Student: The target is bacterial small ribosomal subunit protein uS15: MSLDTAEKQKLIENHQVHPTDTGSAEVQVAMLSKRISKLSDHLQGNIHDFASRQGLLKMIGKRKRLLSYLKDKNVQKYQELVKKIGIRG

The starting nanobody is: EVQLVESGGGLVQPGGSLTLSCAASGFTSSIIEMAWYRQAPGKKRELVAFIVDGGIITYMDSVKGRFTISRDNAKNSVYLQMNSLRAEDTAVYYCAARLIGADEESWGQGTLVTVSS

Structure prediction before any mutation:
Amino acid sequence: MSLDTAEKQKLIENHQVHPTDTGSAEVQVAMLSKRISKLSDHLQGNIHDFASRQGLLKMIGKRKRLLSYLKDKNVQKYQELVKKIGIRG
Amino acid sequence: EVQLVESGGGLVQPGGSLTLSCAASGFTSSIIEMAWYRQAPGKKRELVAFIVDGGIITYMDSVKGRFTISRDNAKNSVYLQMNSLRAEDTAVYYCAARLIGADEESWGQGTLVTVSS
């Protein structure tokens, strides 16, 4: 379920605040959102895959905490990110 | 820590419709997922549909196109609109919720749906 290297690099480049910043909350939210989408697609035909459902919920929880952190630090940046990724915030 | 109360079950003819409701109370702001399960007599409990924070929705194959799960965050409620009901949909339907970080789901008491002529 992890992203391949090319997908990771594109997400990093699209959301970098600084050219070498790979750990920013924005980048992590983008990576999680892509992984969440892939796992959600898998579950559409495999609802009984309880291990994947647990992984999905953990990633959604982590993303929610990162988004809450971003909202507390910069509401405008938070709103832009939510809009860019297409999640309801 | 979260309490769930189901309602809306009953007797309905094949082809009919019912709306199940589940109202949550307690630490509802921590709910990350709400789900409907069902258990027919002599069968294992099965996951029917779930809705997660952020709007992701998934259904079991046999109910796709007939059942719709929805959530009203203002009322802390989840709904299951059941259309085109069949005899095999007869079961006790359970509402469940999972809190962020929790290992286990919280469960309601269940509501009986009987589809019979």

Where do they meet?

Tutor: On a mostly helical patch, where the target's hydrophobic L43, I47, L57 and I60 lie among polar Q44 and positively charged R53 and K64. Structures and outcomes here are computed rather than measured, with each change's effect inferred from a model's assessment of the interface. Numbering is sequential along each chain, not by an antibody scheme.

Student: What does E105Y do in the binder's CDR3? E105 forms a salt bridge with target R53.

Tutor: It is predicted to be harmful. The nanobody can no longer be placed reliably, perhaps because R53 needs a negative partner here.

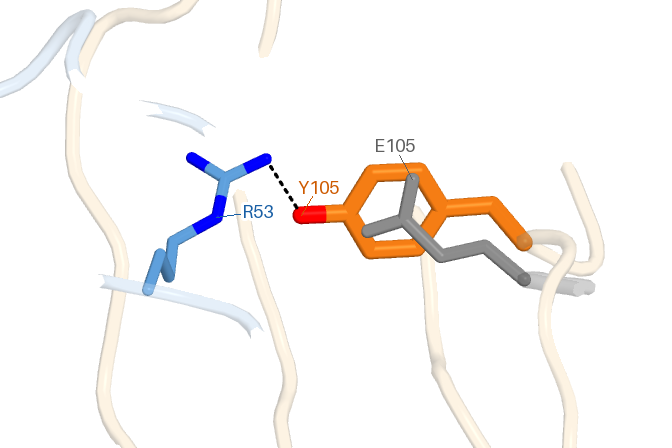
E105Y beside target R53, with the old side chain gray, the new one orange and target residues blue. Dashes in these pictures mark polar contacts in a single prediction; the discussion ignores those that don't recur across predictions.

Student: In CDR1, I32 rests against target I60. How does I32H fare?

Tutor: The prediction is harmful, with no dependable pose. Polar histidine probably suits this hydrophobic spot less than isoleucine.

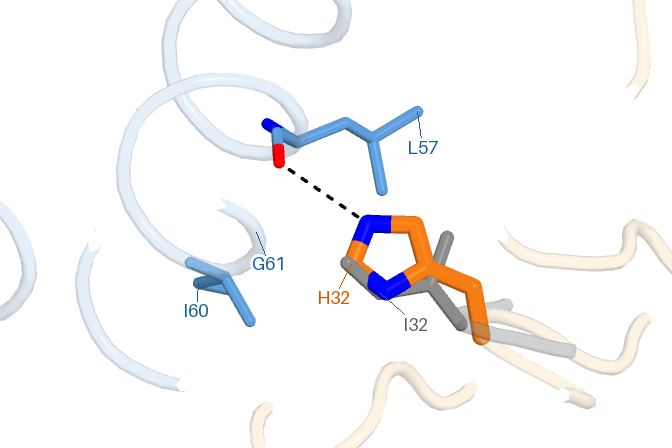
I32H with target L57, I60 and G61.

Student: T58 in CDR2 hydrogen-bonds to target Q44 and packs against it and I47. What about T58A?

Tutor: That is predicted to be helpful, and it carries forward. Alanine keeps only the I47 contact, while binder F50 gains target L43 and binder I56 gains target L56. A smaller residue may let CDR2 settle against the hydrophobic surface.

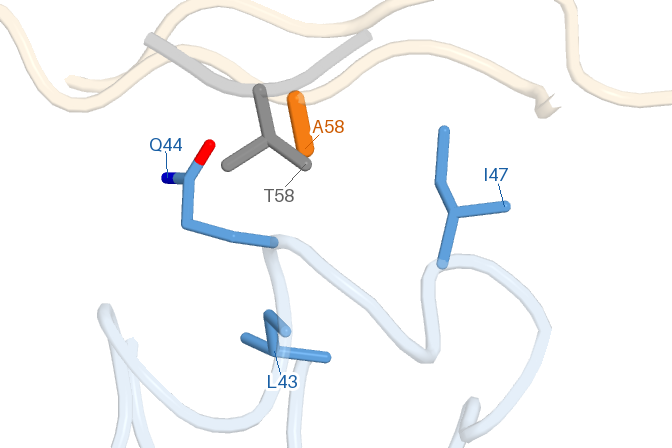
T58A with target L43, Q44 and I47.

Student: Building on that, what of I100Q? This CDR3 isoleucine lies against target G61 and K64.

Tutor: It is expected to be harmful. Glutamine only grazes target G61, K64 and R65, and binder I32 loses target I60. A longer, polar side chain may fit poorly against this helix.

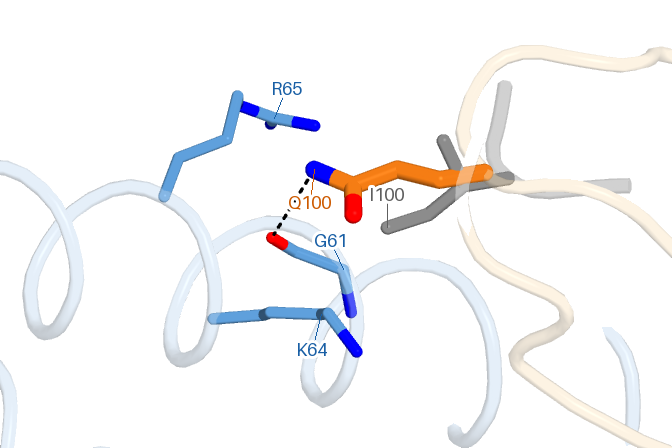
I100Q with target G61, K64 and R65.

Student: And Y59F, where the CDR2 tyrosine just brushes target I47?

Tutor: Harmless, by prediction, but no gain, so tyrosine stays. Phenylalanine makes the same faint contact, suggesting the hydroxyl matters little.

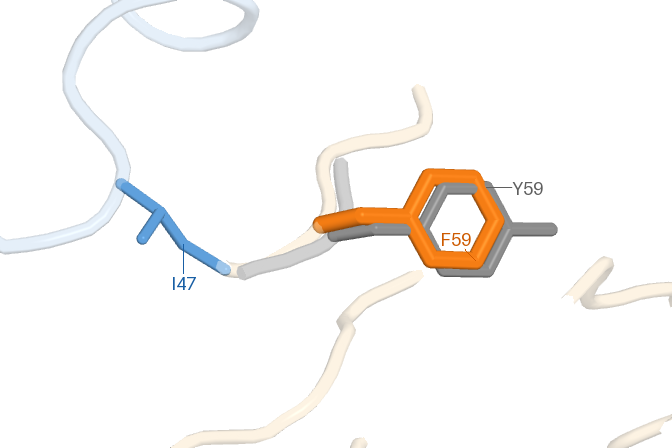
Y59F beside target I47.

Student: Suppose Y59W comes with G54R, at a CDR2 glycine with no lasting target contact?

Tutor: The pair is predicted to be harmful. Arginine finds no steady partner, tryptophan skims target Q44 and I47, and the binder's framework K64 loses its hydrogen bond to the Q44 backbone. Added bulk at either position could be responsible.

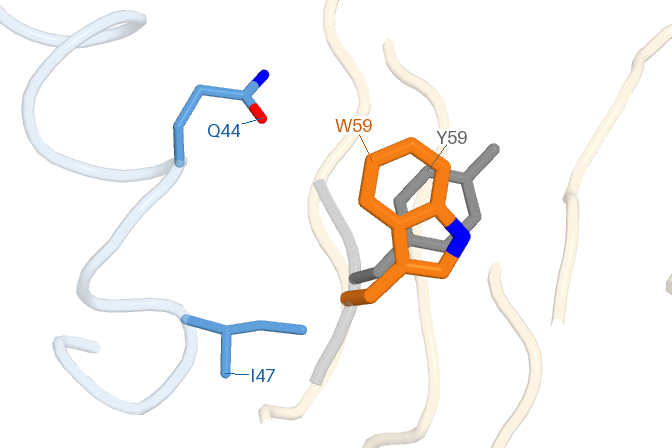
Y59W with target Q44 and I47.

Student: E33 in CDR1 has a salt bridge to target R53 and touches L57. What happens with E33M?

Tutor: This change is predicted to be helpful and joins T58A in the best design so far. Methionine lies against both R53 and L57, while binder R98 gains a hydrogen bond to target Q54, despite nearing the like-charged R53. Hydrophobic packing may be worth more here than the salt bridge, since binder E105 still pairs with R53.

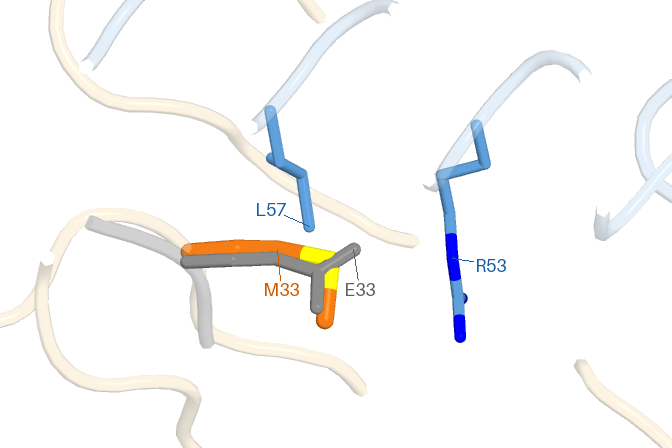
E33M with target R53 and L57.

Student: How about T28I with I100L? T28 in CDR1 has no stable contact, and I100 now rests on target G61.

Tutor: Together they come out as harmful in the prediction. Leucine reaches target G61 and R65, but among other shifts, binder M33 loses target R53 and binder V52 loses target L57. The central packing may be disturbed, though neither change is isolated.

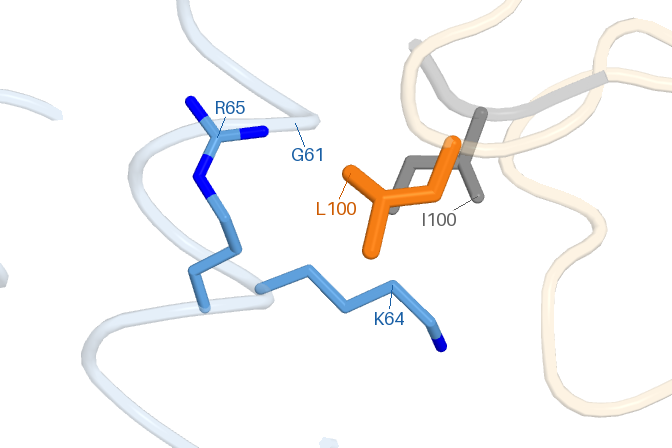
I100L with target G61, K64 and R65.

Student: Then M33E with D53G? M33 covers target R53 and L57, and D53 in CDR2 forms a salt bridge with target K64.

Tutor: They are predicted to be harmful. Glutamate restores its bridge to R53, but glycine offers K64 nothing. Undoing a helpful change and removing a charge pair could both contribute.

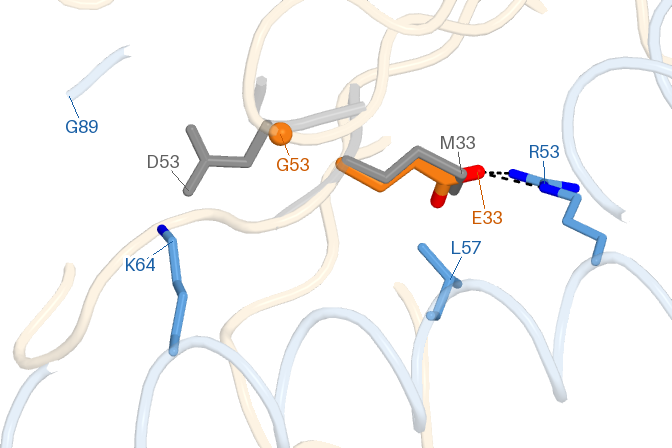
M33E and D53G with target R53, L57 and K64.

Student: Binder Y59 sits at the fringe of target Q44 and I47. What does Y59N do?

Tutor: A harmful effect is predicted. Those light contacts persist, but binder I32 loses target I60 and binder V52 loses target L57. Since phenylalanine is tolerated, a ring of that size may support the binder's shape.

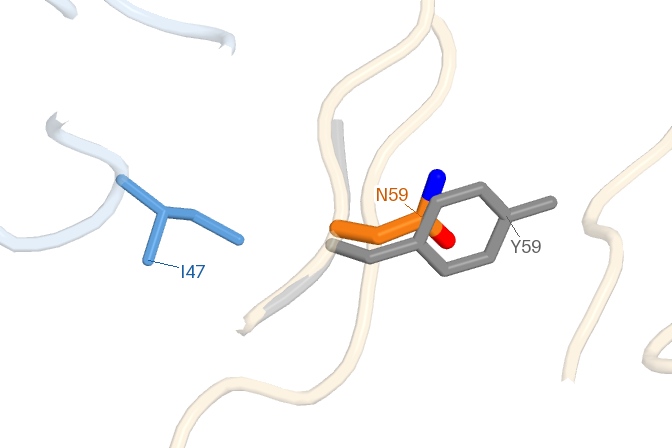
Y59N beside target I47.

Student: S30 in CDR1 hardly reaches target K64. And S30D?

Tutor: It is predicted to be harmless, and is not kept. Aspartate forms a salt bridge with K64, which may add little because binder D53 already pairs with that lysine.

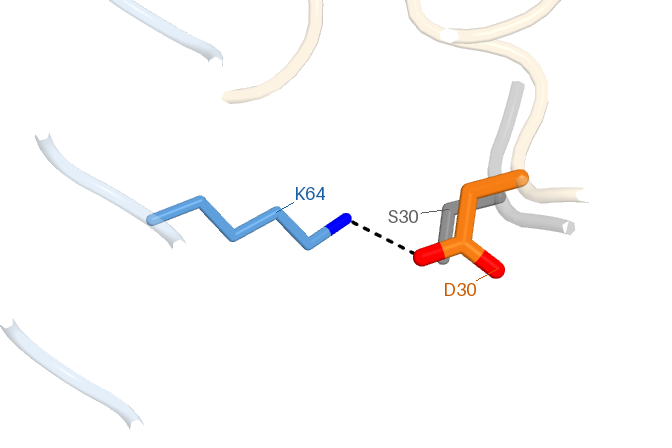
S30D beside target K64.

Student: What about F50R with D53E in CDR2? Binder F50 contacts target L43, I47 and R53, while D53 bridges to target K64.

Tutor: That round is predicted to be very harmful, and no reliable complex emerges. Arginine probably clashes with the hydrophobic patch and repels R53, although the longer acid at binder position 53 may share the blame.

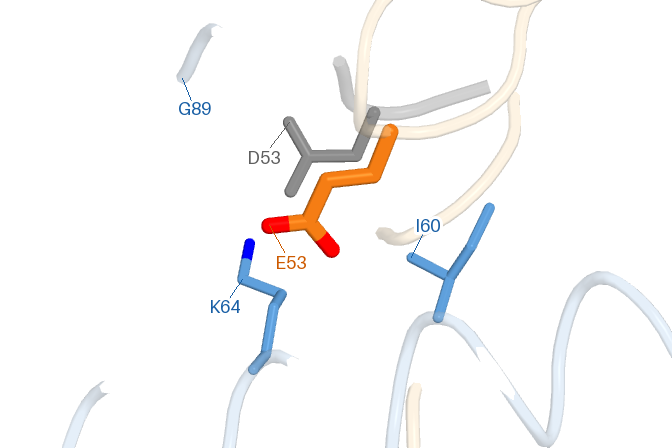
D53E, laid onto the earlier design's pose, with target I60, K64 and G89.

Student: And M33K, replacing the methionine against target R53 and L57?

Tutor: Strongly harmful, the prediction says, leaving the pose uncertain. Both glutamate and methionine can sit here, so lysine's positive charge beside R53 is the likely problem.

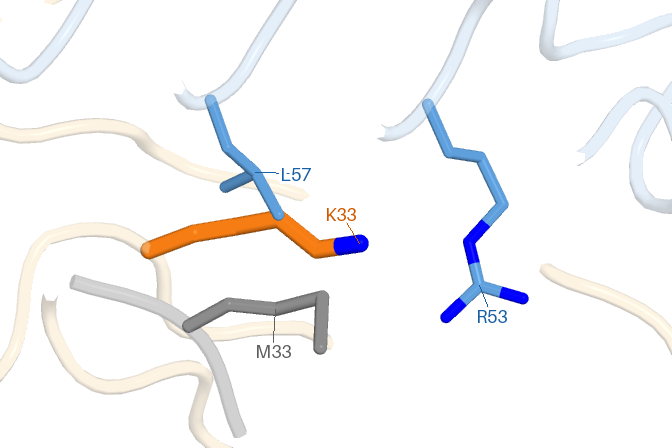
M33K with target R53 and L57.

Student: How do D53K and R98S fare? D53 pairs with target K64, and R98 in CDR3 bonds to target Q54, rests on L57 and lies near R53.

Tutor: The combination is predicted to be harmful. The new lysine faces the like-charged K64, and serine scarcely reaches L57. Repulsion, lost contacts or both could explain it.

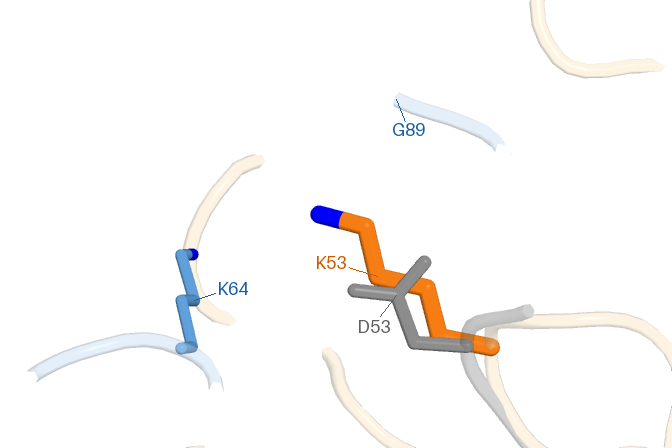
D53K with target K64 and G89.

Student: What if binder I100, against target G61, changes by I100T?

Tutor: That is expected to be harmless, and isoleucine stays. Threonine makes no steady contact, so this packing seems dispensable. Its compact, branched shape may avoid the shifts seen with glutamine.

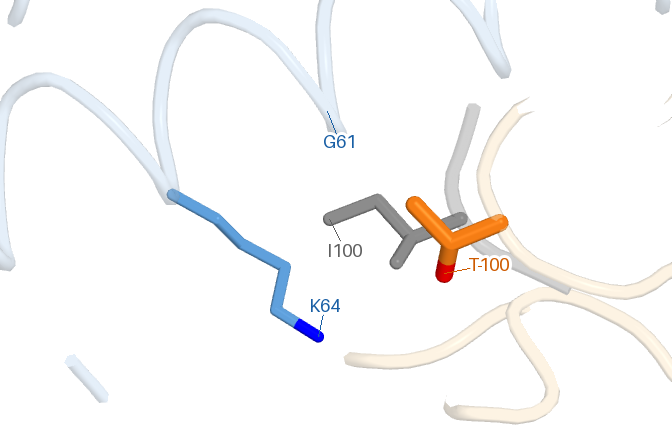
I100T with target G61 and K64.

Student: And E105L, at the binder's salt bridge to target R53?

Tutor: It is predicted to be harmful. Leucine has no lasting contact, and R53 also loses its packing with binder M33 and its hydrogen bond from framework Y37. Contacts gained elsewhere apparently don't compensate, suggesting that the acid holds R53 in position.

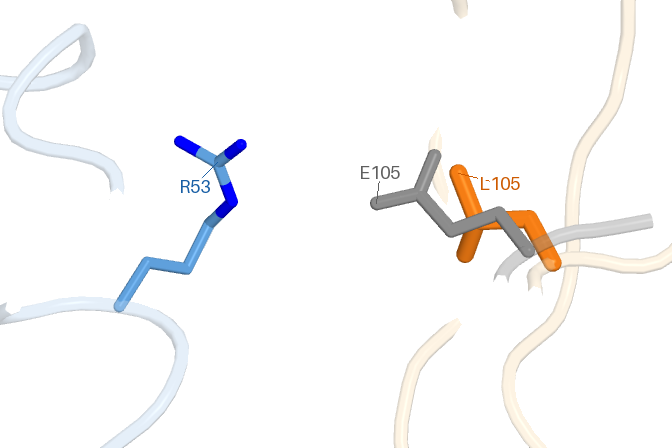
E105L beside target R53.

Student: V52 in CDR2 nestles against target L57 and I60, and its neighbor D53 pairs with target K64. What of V52Y with D53S?

Tutor: The predicted effect is severely harmful, with no trustworthy placement. Tyrosine may be too large for the space, and serine cannot supply the charge, but their effects can't be separated.

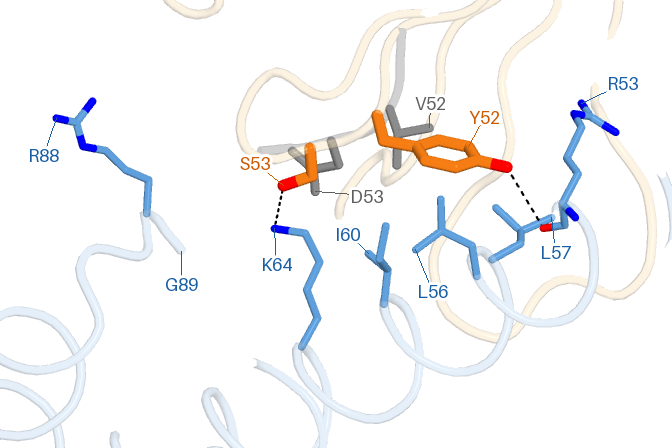
V52Y and D53S with target residues including L57, I60 and K64.

Student: Take that same valine, and the glutamate paired with target R53. How does V52I with E105Y do?

Tutor: This pair is predicted to be harmful. Isoleucine contacts target L56 and L57. Tyrosine hydrogen-bonds to R53, but binder Y37 loses its own bond there, and binder I57 loses its backbone bond to target Q44. Given E105Y's earlier result alone, the missing charge is the likelier cause.

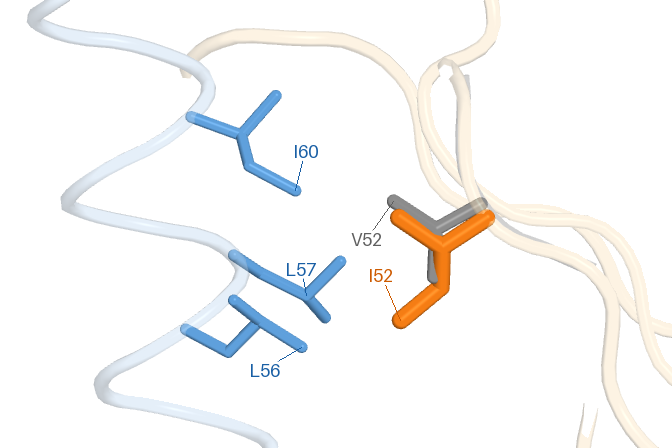
V52I with target L56, L57 and I60.

Student: And V52I with E105D, starting from those same contacts?

Tutor: They are predicted to be helpful, and both are kept. Isoleucine rests on target L57 and aspartate retains the R53 salt bridge, though binder I57 and K64 lose their hydrogen bonds to target Q44. Only position 105 differs from the previous round, which supports an acid there. The contacts don't explain the gain over the best design so far, and neither change can take sole credit.

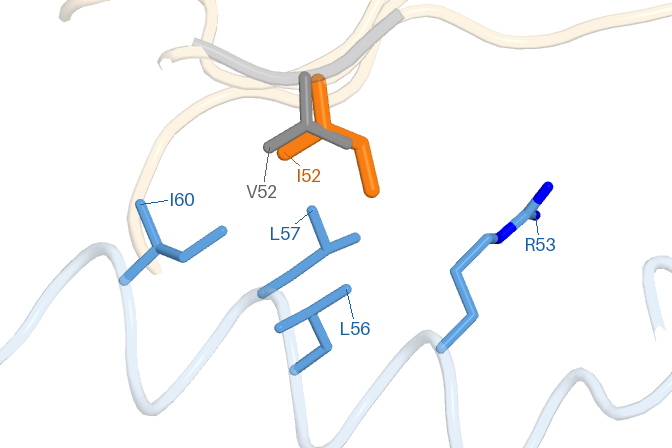
V52I with target R53, L56, L57 and I60.

Student: Which design is best overall?

Tutor: The one carrying E33M, V52I, T58A and E105D: EVQLVESGGGLVQPGGSLTLSCAASGFTSSIIMMAWYRQAPGKKRELVAFIIDGGIIAYMDSVKGRFTISRDNAKNSVYLQMNSLRAEDTAVYYCAARLIGADEDSWGQGTLVTVSS

It is predicted to be far better than the start, with moderate confidence in its interface.

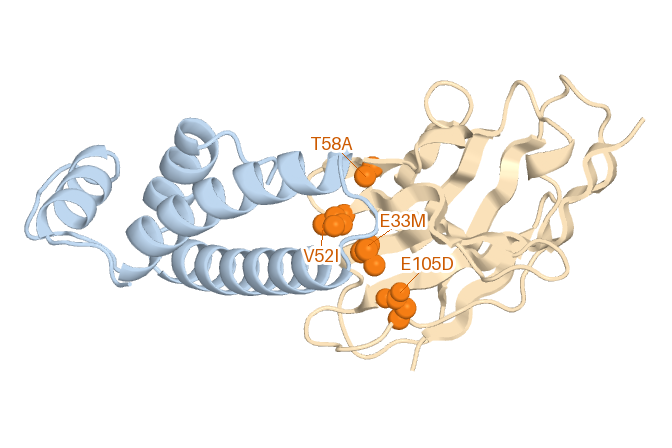
The final complex, with the target pale blue, the binder pale orange and side chains that differ from the start as orange spheres.

Student: So what does this target want from a binder?

Tutor: The predictions favor surrounding target R53 with an acid at binder position 105, a hydrogen bond from Y37, and packing from M33 and F50. They favor hydrophobic binder residues at 32 and 52 against target L57 and I60, and a small alanine at 58 beside target I47. Aspartate at binder 53 appears to suit target K64, though it is never changed alone, and tyrosine or phenylalanine suits binder 59.

They argue against positive charge at binder 33, an uncharged residue at 105, histidine at 32 and glutamine at 100. Less directly, paired changes warn against positive charge at binder 50 or 53 and a large ring at 52.